Side-chain substitutions in a minibinder against a lipocalin-like protein

An aspartate lying two residues from an arginine, with nonpolar patches to either side, marks this site on a lipocalin-like protein from Actinomycetes. Every structure and outcome described here was computed, and none was measured.

Target sequence: MNEFVGSWELVAAAEEEFPETQYDDGDLVIGDVRLPLDEFNRRWLAGEVFTREPPLAPHTGLTLAIAEDGTFTETGAADISWFDDEGVLEPSARPFDGTLATSPAGTFLLGEEGLQAAVFADAKDLRLRIDDGDTGITDLITTGGNGLLRVMSVITDEMSPCRVRLAYRRT

Starting binder sequence: QDKREQIAKFMFAIFLLEFGEIILTFFKNNPGKDKEKALEIIDKQIERLEDFLEEHKDLDESFVEEIEDKLEELEDLKEELQ

Computed backbone of the complex, before any changes:
């Protein structure tokens, strides 16, 4: 938790499309890799690049603040298409915020009207699971020095999964 | 494509299961919290998964088997909380 505490400003982003896959009897084949679907899911959510890493391009507009008391607040707006899955680009992407509640099983991010997101953390990872009804959002936040990387996956039963990478710098 | 949609459906089901397991683990480790609310949320997640399997009967058999196994594990965890 202490490594995440601070103020972080978005400096770059990359949108990642779902990789080309072949499905064979419960396994996925992606490039040179063949793996079970549950293993693929785990590695995808962990941010693994299976084909080609999308280039990060300059992108600004979001500020992420994580306080020692567990307050997790993101403010601002960024024109990131993963919030506009219908193809409409608006600078209205709403950040997630709340207060992390720590426990032996991990850390939880609680919404104002009950448990709407769940988080667990280890030394260098925060993992968010946000349930928006028809859409699941997984958010893997890692830090190293003055940098913070977010790998956000959008999961729905109607469209191919997609992933966005957001790079922040400490302010 | 249909293959990508199968994968998306599987990943969504696993998201729901993982979300439920996290909630159960949280309330199991925090015995002063409102257990009735946790059970309501878990019952809702189980219903969503059952509805999901009914809605997506065209899912690959191996995907369905894995989802059903994890659903059974979730139900076992729920019983432990009760």
């Amino acid at each position: 938790m202490n490594e995440f505490v601070g103020s972080w400003e978005l400096v770059a982003a990359a949108e990642e499309e779902f990789p080309e896959t072949q499905y064979d009897d419960g396994d996925l084949v992606i490039g040179d890799v063949r793996l079970p679907l549950d293993e693929f899911n785990r590695r995808w959510l962990a941010g693994e690049v299976f084909t080609r890493e999308p280039p990060l391009a300059p992108h600004t507009g979001l500020t992420l603040a994580i306080a020692e008391d567990g307050t997790f607040t993101e403010t601002g707006a960024a024109d990131i298409s993963w919030f506009d899955d219908e193809g409409v680009l608006e600078p209205s992407a709403r950040p997630f915020d709340g207060t992390l509640a720590t426990s032996p099983a991990g850390t939880f991010l609680l919404g104002e009207e009950g448990l709407q997101a769940a988080v667990f953390a280890d030394a260098k990872d925060l993992r968010l699971r946000i349930d928006d009804g028809d859409t699941g959002i997984t958010d893997l936040i890692t830090t190293g020095g003055n940098g913070l990387l977010r790998v956000m996956s959008v999961i729905t039963d109607e469209m191919s999964p997609c992933r966005v990478r957001l790079a922040y710098r400490r302010t | 494509q249909d293959k990508r949609e199968q994968i998306a459906k599987f990943m969504f089901a696993i998201f729901l299961l993982e979300f439920g397991e996290i909630i159960l683990t949280f309330f199991k480790n925090n015995p002063g919290k409102d257990k009735e609310k946790a059970l309501e949320i878990i019952d809702k997640q189980i219903e969503r998964l059952e509805d999901f399997l009914e809605e997506h009967k065209d899912l690959d058999e191996s995907f369905v088997e894995e989802i059903e196994d994890k659903l059974e594990e979730l139900e076992d965890l729920k019983e432990e909380l009760q």

The 82-residue binder had three helices. The first ran from the target's Phe18 and Leu37, past that pair, Asp131 and Arg129, to its Phe108. Each variant was made from the best design so far, the working design, and compared with it.

F10Y, A38G and F63I together were predicted to boost binding and were kept. On the first helix, Tyr10 still touched the target's Leu37 and also reached its Asp38 and Asn41, polar neighbors that may suit a hydroxyl. Ile63, on the third helix, preserved packing against target Tyr23 and Leu37, while binder position 38 stayed off the interface.

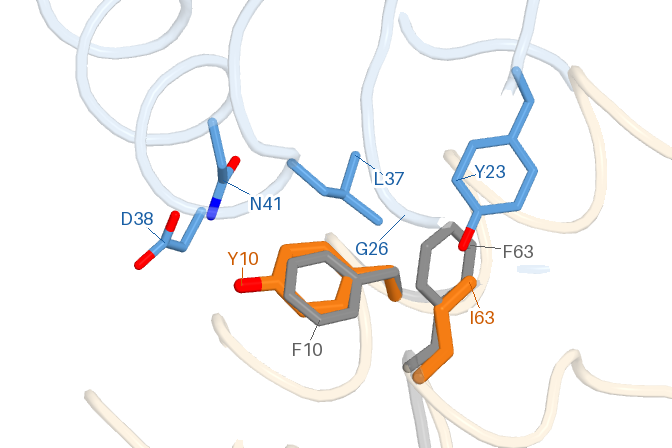
F10Y and F63I near target Tyr23, Leu37, Asp38 and Asn41, with old side chains gray, new ones orange and target residues blue. These views use one predicted model apiece and draw its polar contacts as dashes; the text counts only contacts that most of the models share.

A variant with I7M, I23P and F52W was far inferior by the score. Ile7 had rested on the target's Phe18, Leu28 and Leu37, Ile23 on its Leu115 and Phe52 on its Asp157, but the binder could no longer be placed reliably. Proline within the first helix is a plausible cause, since it interrupts backbone hydrogen bonding.

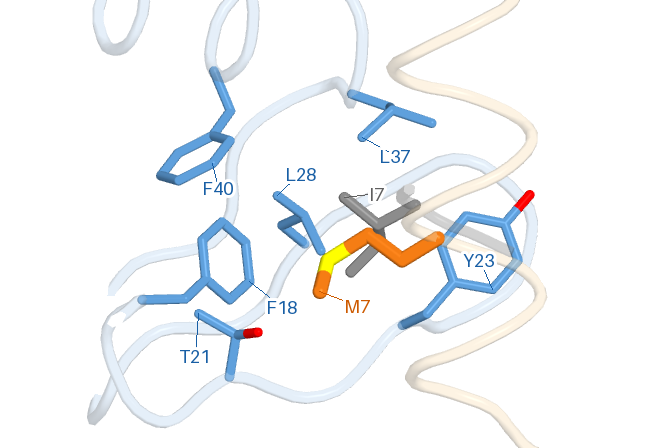
I7M among target Phe18, Leu28, Leu37 and Phe40.

Predicted binding was greatly reduced by F12E and I14Q, and no dependable complex emerged. Phe12 had covered a target patch including Ile155, Asp134 and Asp157, whereas Ile14 only grazed the target's Asn41. Glutamate at 12 probably sacrificed packing while bringing negative charge toward two aspartates.

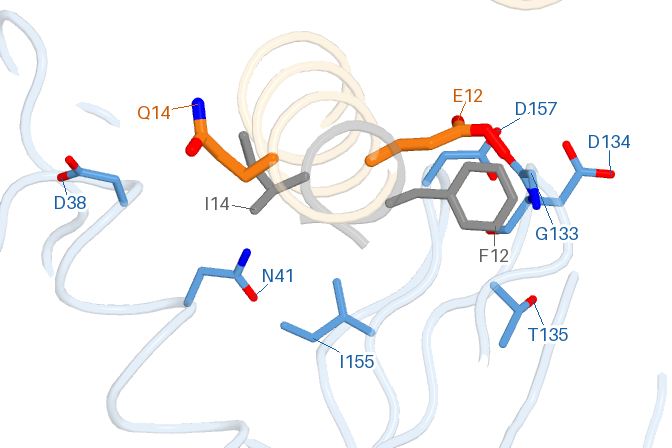
F12E and I14Q with target Asn41, Asp134, Ile155 and Asp157.

The substitutions K3D and K9I were predicted to be advantageous and entered the working design. In the binder's opening loop, Lys3 had simply leaned on target Tyr23. Asp3 kept that contact, touched the target's Gln22 and hydrogen-bonded to the backbone of its Thr21 and Tyr23, which may have anchored the loop. Ile9 lay against target Asp157, as the lysine had.

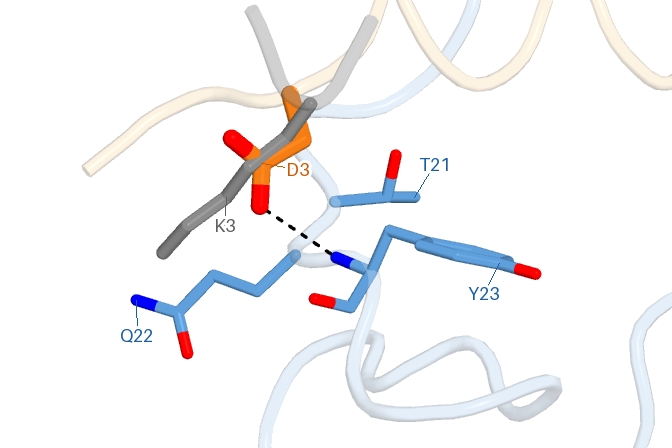
K3D beside target Thr21, Gln22 and Tyr23.

M11A with N30Q was predicted to diminish binding sharply. Met11 had reached from the first helix into the target's cluster of Phe18, Phe40, Trp44 and Pro161. Alanine lost those contacts, and the binder shifted. Loop residue Asn30 had hardly met the target, so the vacated hydrophobic space is the likelier explanation.

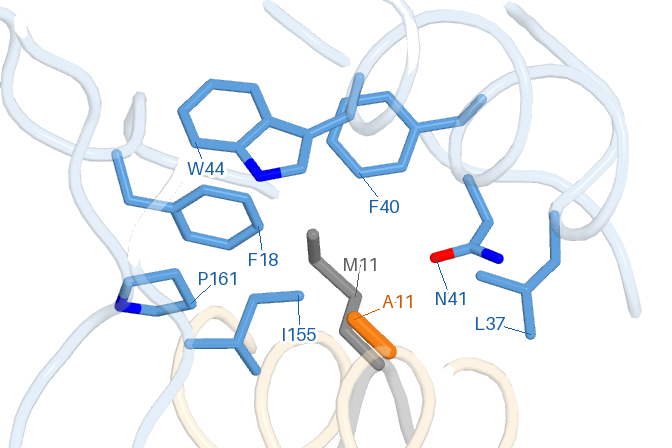
M11A facing target Phe18, Phe40, Trp44 and Pro161.

Combining I9S, F12R and F26Y gave a variant that was inferior by the score. Arg12 formed a salt bridge with target Asp131 but gave up the phenylalanine's packing on Asp134, Thr135, Thr156 and Asp157. Ser9 only brushed the target's Asp157, and Tyr26 stayed on its Phe108. The new charge pair apparently did not repay the lost packing.

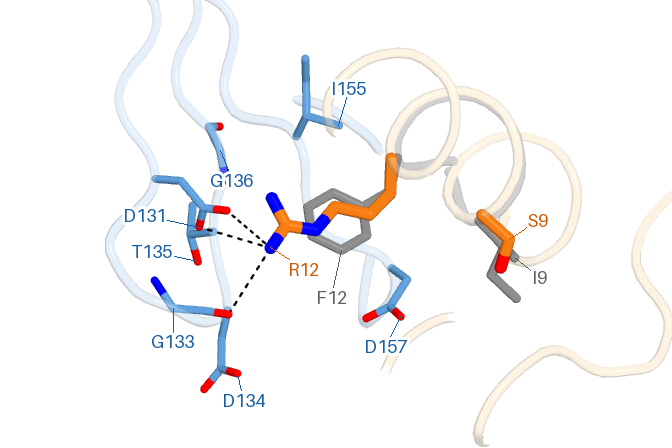
F12R and I9S near target Asp131, Ile155 and Asp157.

Q6D, F12H and I41M were predicted to be very damaging. His12 hydrogen-bonded to the target's Asp131 and Asp157 but no longer covered its Thr135 and Thr156. Position 6 lost touch with target Tyr23, and Met41 kept target Leu115 while losing Gly114. Again, polar bonds at 12 seemed a poor exchange for a phenyl ring, although the other substitutions may have contributed.

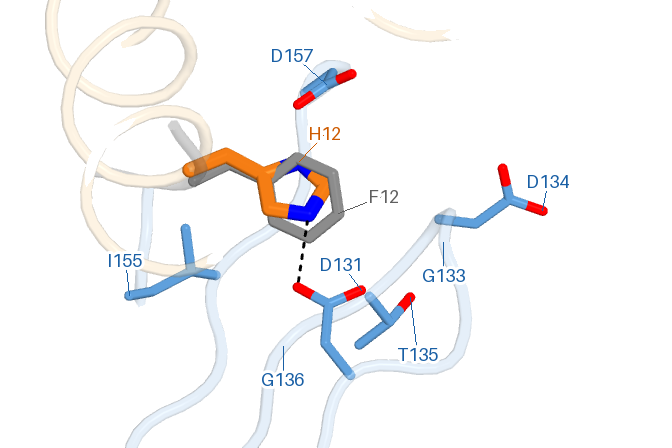
F12H with target Asp131, Asp134, Ile155 and Asp157.

With F15H, L16K and D60P, predicted binding improved, and all three were carried forward. Midway along the first helix, Phe15 had packed against the target's Arg129, Ile130 and Gly136; histidine retained a flat ring and added a hydrogen bond to the backbone of that isoleucine. Leu16 had lacked a steady partner, whereas Lys16 made a salt bridge with target Asp131 and bonded to the backbone of its Gly133. Both plausibly suited this polar stretch, while Pro60 gave up a hydrogen bond to target Tyr23.

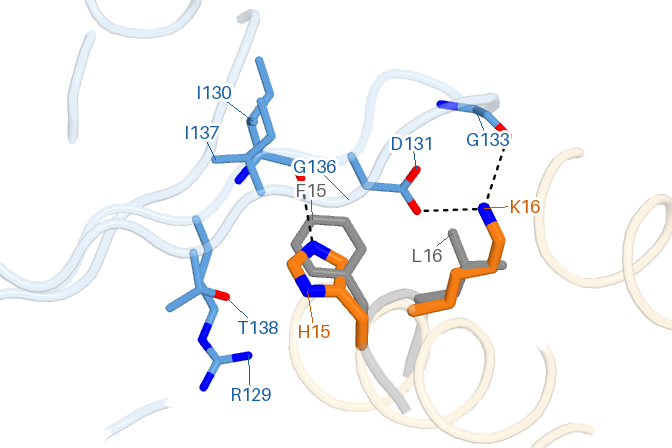
F15H and L16K beside target Arg129, Ile130, Asp131 and Gly133.

The variant bearing A8L, Q45K and L49V was superior by the score and became the working design. Ala8 had touched only the target's Pro161, but leucine also reached its Phe18, Ile155 and Met159, apparently filling spare nonpolar space. On the second helix, Lys45 turned a glancing contact with target Asp131 into a salt bridge and a backbone hydrogen bond. Position 49 had no lasting target contact in either form.

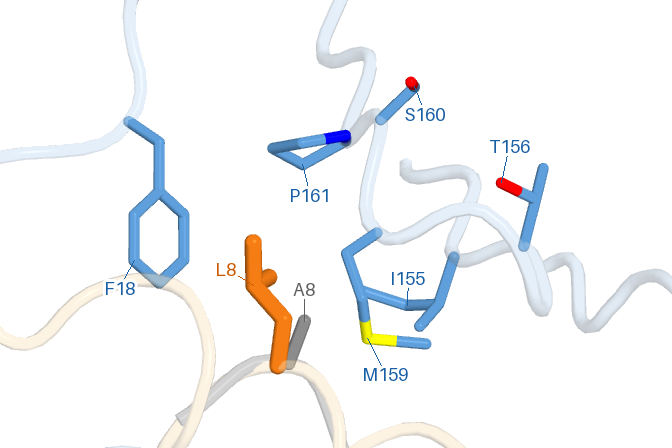
A8L among target Phe18, Ile155, Met159 and Pro161.

I7L and N29P greatly reduced predicted binding. Ile7 had lain against the target's Leu28 and Leu37, and Asn29 against its Ala105. The variant had no trustworthy placement, so contacts cannot show whether leucine's different branching or a proline at the end of the first helix was responsible.

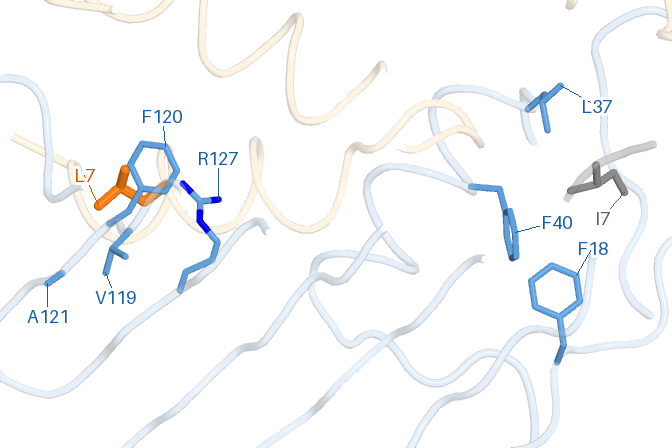
I7L laid onto the earlier design's pose, with target Phe18, Leu37 and Phe40.

By the score, the combination of I7M, F19W and F52M was far inferior. Met7 added contacts with the target's Phe18 and Phe40, and Trp19 with its Leu115, but Met52 lost most of the phenylalanine's hold on target Asp157 and Met159. Binder Ile9 and Phe12 also parted from that methionine. Extra reach in one place may have unsettled packing in another.

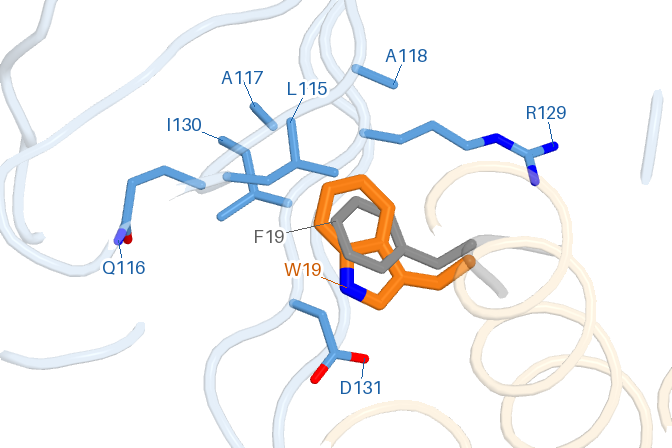
F19W near target Leu115, Gln116, Ala117 and Arg129.

K16E, I23V and F26Y were predicted to diminish binding. Glu16 lost the lysine's salt bridge to target Asp131 and its bonds to the neighboring backbone, as might be expected of an acid facing an acidic loop. Val23 still met the target's Leu115, and Tyr26 spread from its Phe108 onto Leu110 and Leu115, leaving the charge reversal as the main suspect.

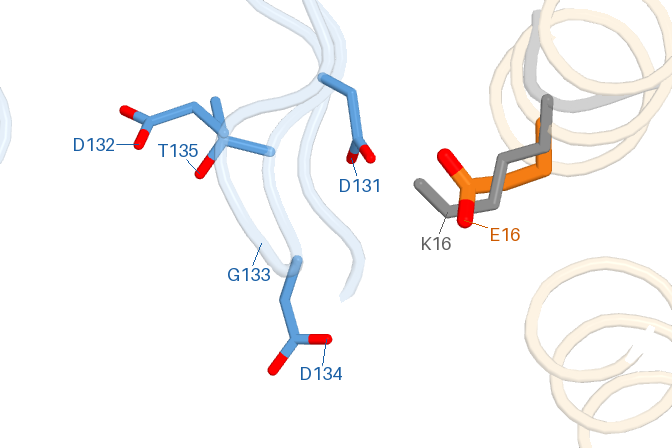
K16E beside target Asp131, Asp132, Gly133 and Asp134.

Introducing E5L, K16F and E18P was predicted to be severely damaging. Phe16 touched target Asp131 but could not pair with its charge, and Pro18 removed the salt bridge to target Arg129 while probably distorting the first helix. Position 5 had little contact to lose.

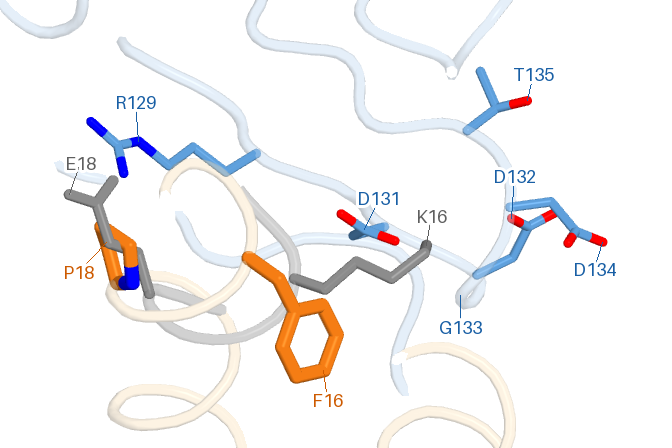
K16F and E18P with target Arg129, Asp131 and Gly133.

Predicted binding was much reduced in the variant with F19T, I41V and E66D, whose position on the target became uncertain. Phe19 had spanned the target's Gln116, Ala117, Arg129 and Asp131, a surface that threonine is probably too small to cover. Shortening Ile41 may also have loosened its contact with target Leu115, while binder Glu66 had been peripheral.

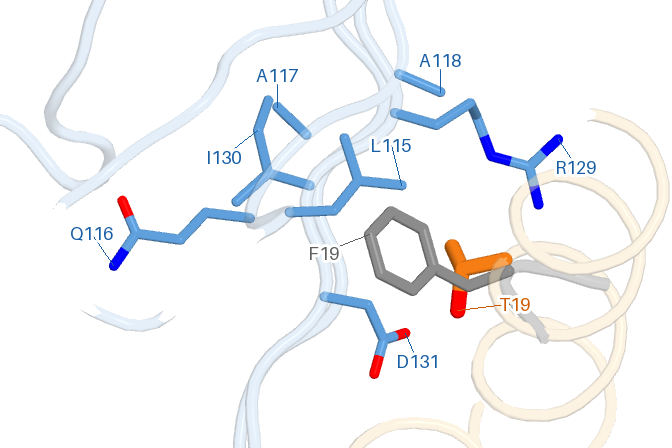
F19T laid onto the earlier design's pose, with target Gln116, Ala117, Arg129 and Asp131.

D3E, I14M and E18R yielded a variant far inferior by the score, with no reliable arrangement of the two chains. Arg18 replaced the partner of target Arg129 with a like charge, and the longer Glu3 may have fitted poorly along the target's backbone from Thr21 to Tyr23. Neither effect could be separated from that of binder Met14.

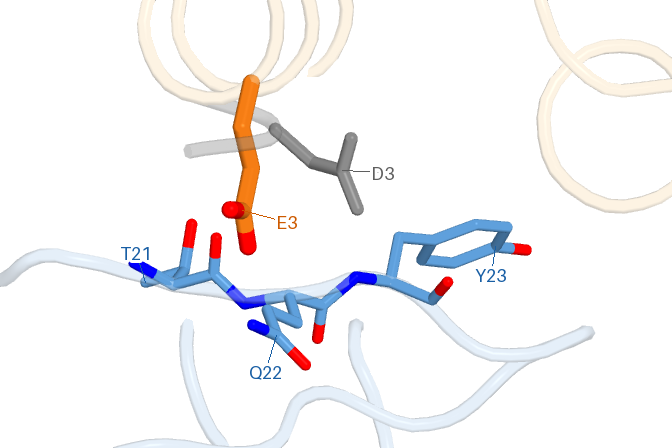
D3E laid onto the earlier design's pose, with target Thr21, Gln22 and Tyr23.

The best design overall carried K3D, A8L, K9I, F10Y, F15H, L16K, A38G, Q45K, L49V, D60P and F63I. It was far superior to the start by the score, and its interface was predicted with confidence.

Final binder sequence: QDDREQILIYMFAIHKLEFGEIILTFFKNNPGKDKEKGLEIIDKKIERVEDFLEEHKDLPESIVEEIEDKLEELEDLKEELQ

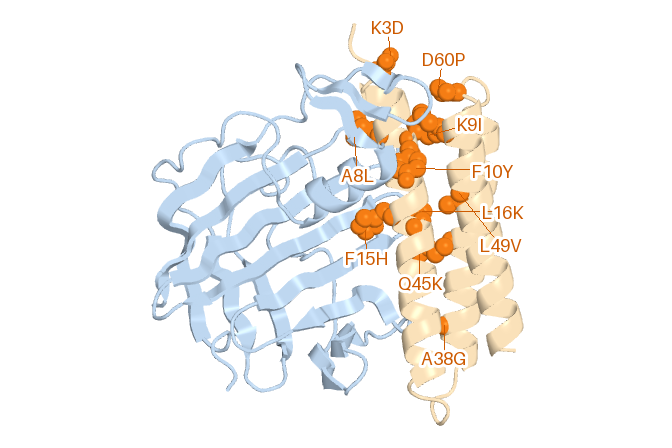
The final complex, with the target pale blue, the binder pale orange and side chains that differ from the start as orange spheres.

The predictions favor a long helix whose chemistry follows the target surface, although substitutions always came in groups and individual roles remain inferences. They favor nonpolar side chains at binder positions 7, 8, 11 and 12: isoleucine against the target's Leu28 and Leu37, leucine by its Met159 and Pro161, methionine by its Phe40 and Trp44, and phenylalanine over its Ile155. Binder Tyr10, Phe19 and Phe52 extend that packing.

Around the target's Asp131, the predictions favor a hydrogen-bonding histidine at binder position 15 and lysines at 16 and 45, with glutamate at 18 facing target Arg129 and aspartate at 3 along the backbone near target Tyr23. They weigh against proline in the first helix, polar replacements for binder Phe12, small residues at 11 or 19, replacing Ile7 with leucine or methionine, and reversing the charge at 16 or 18.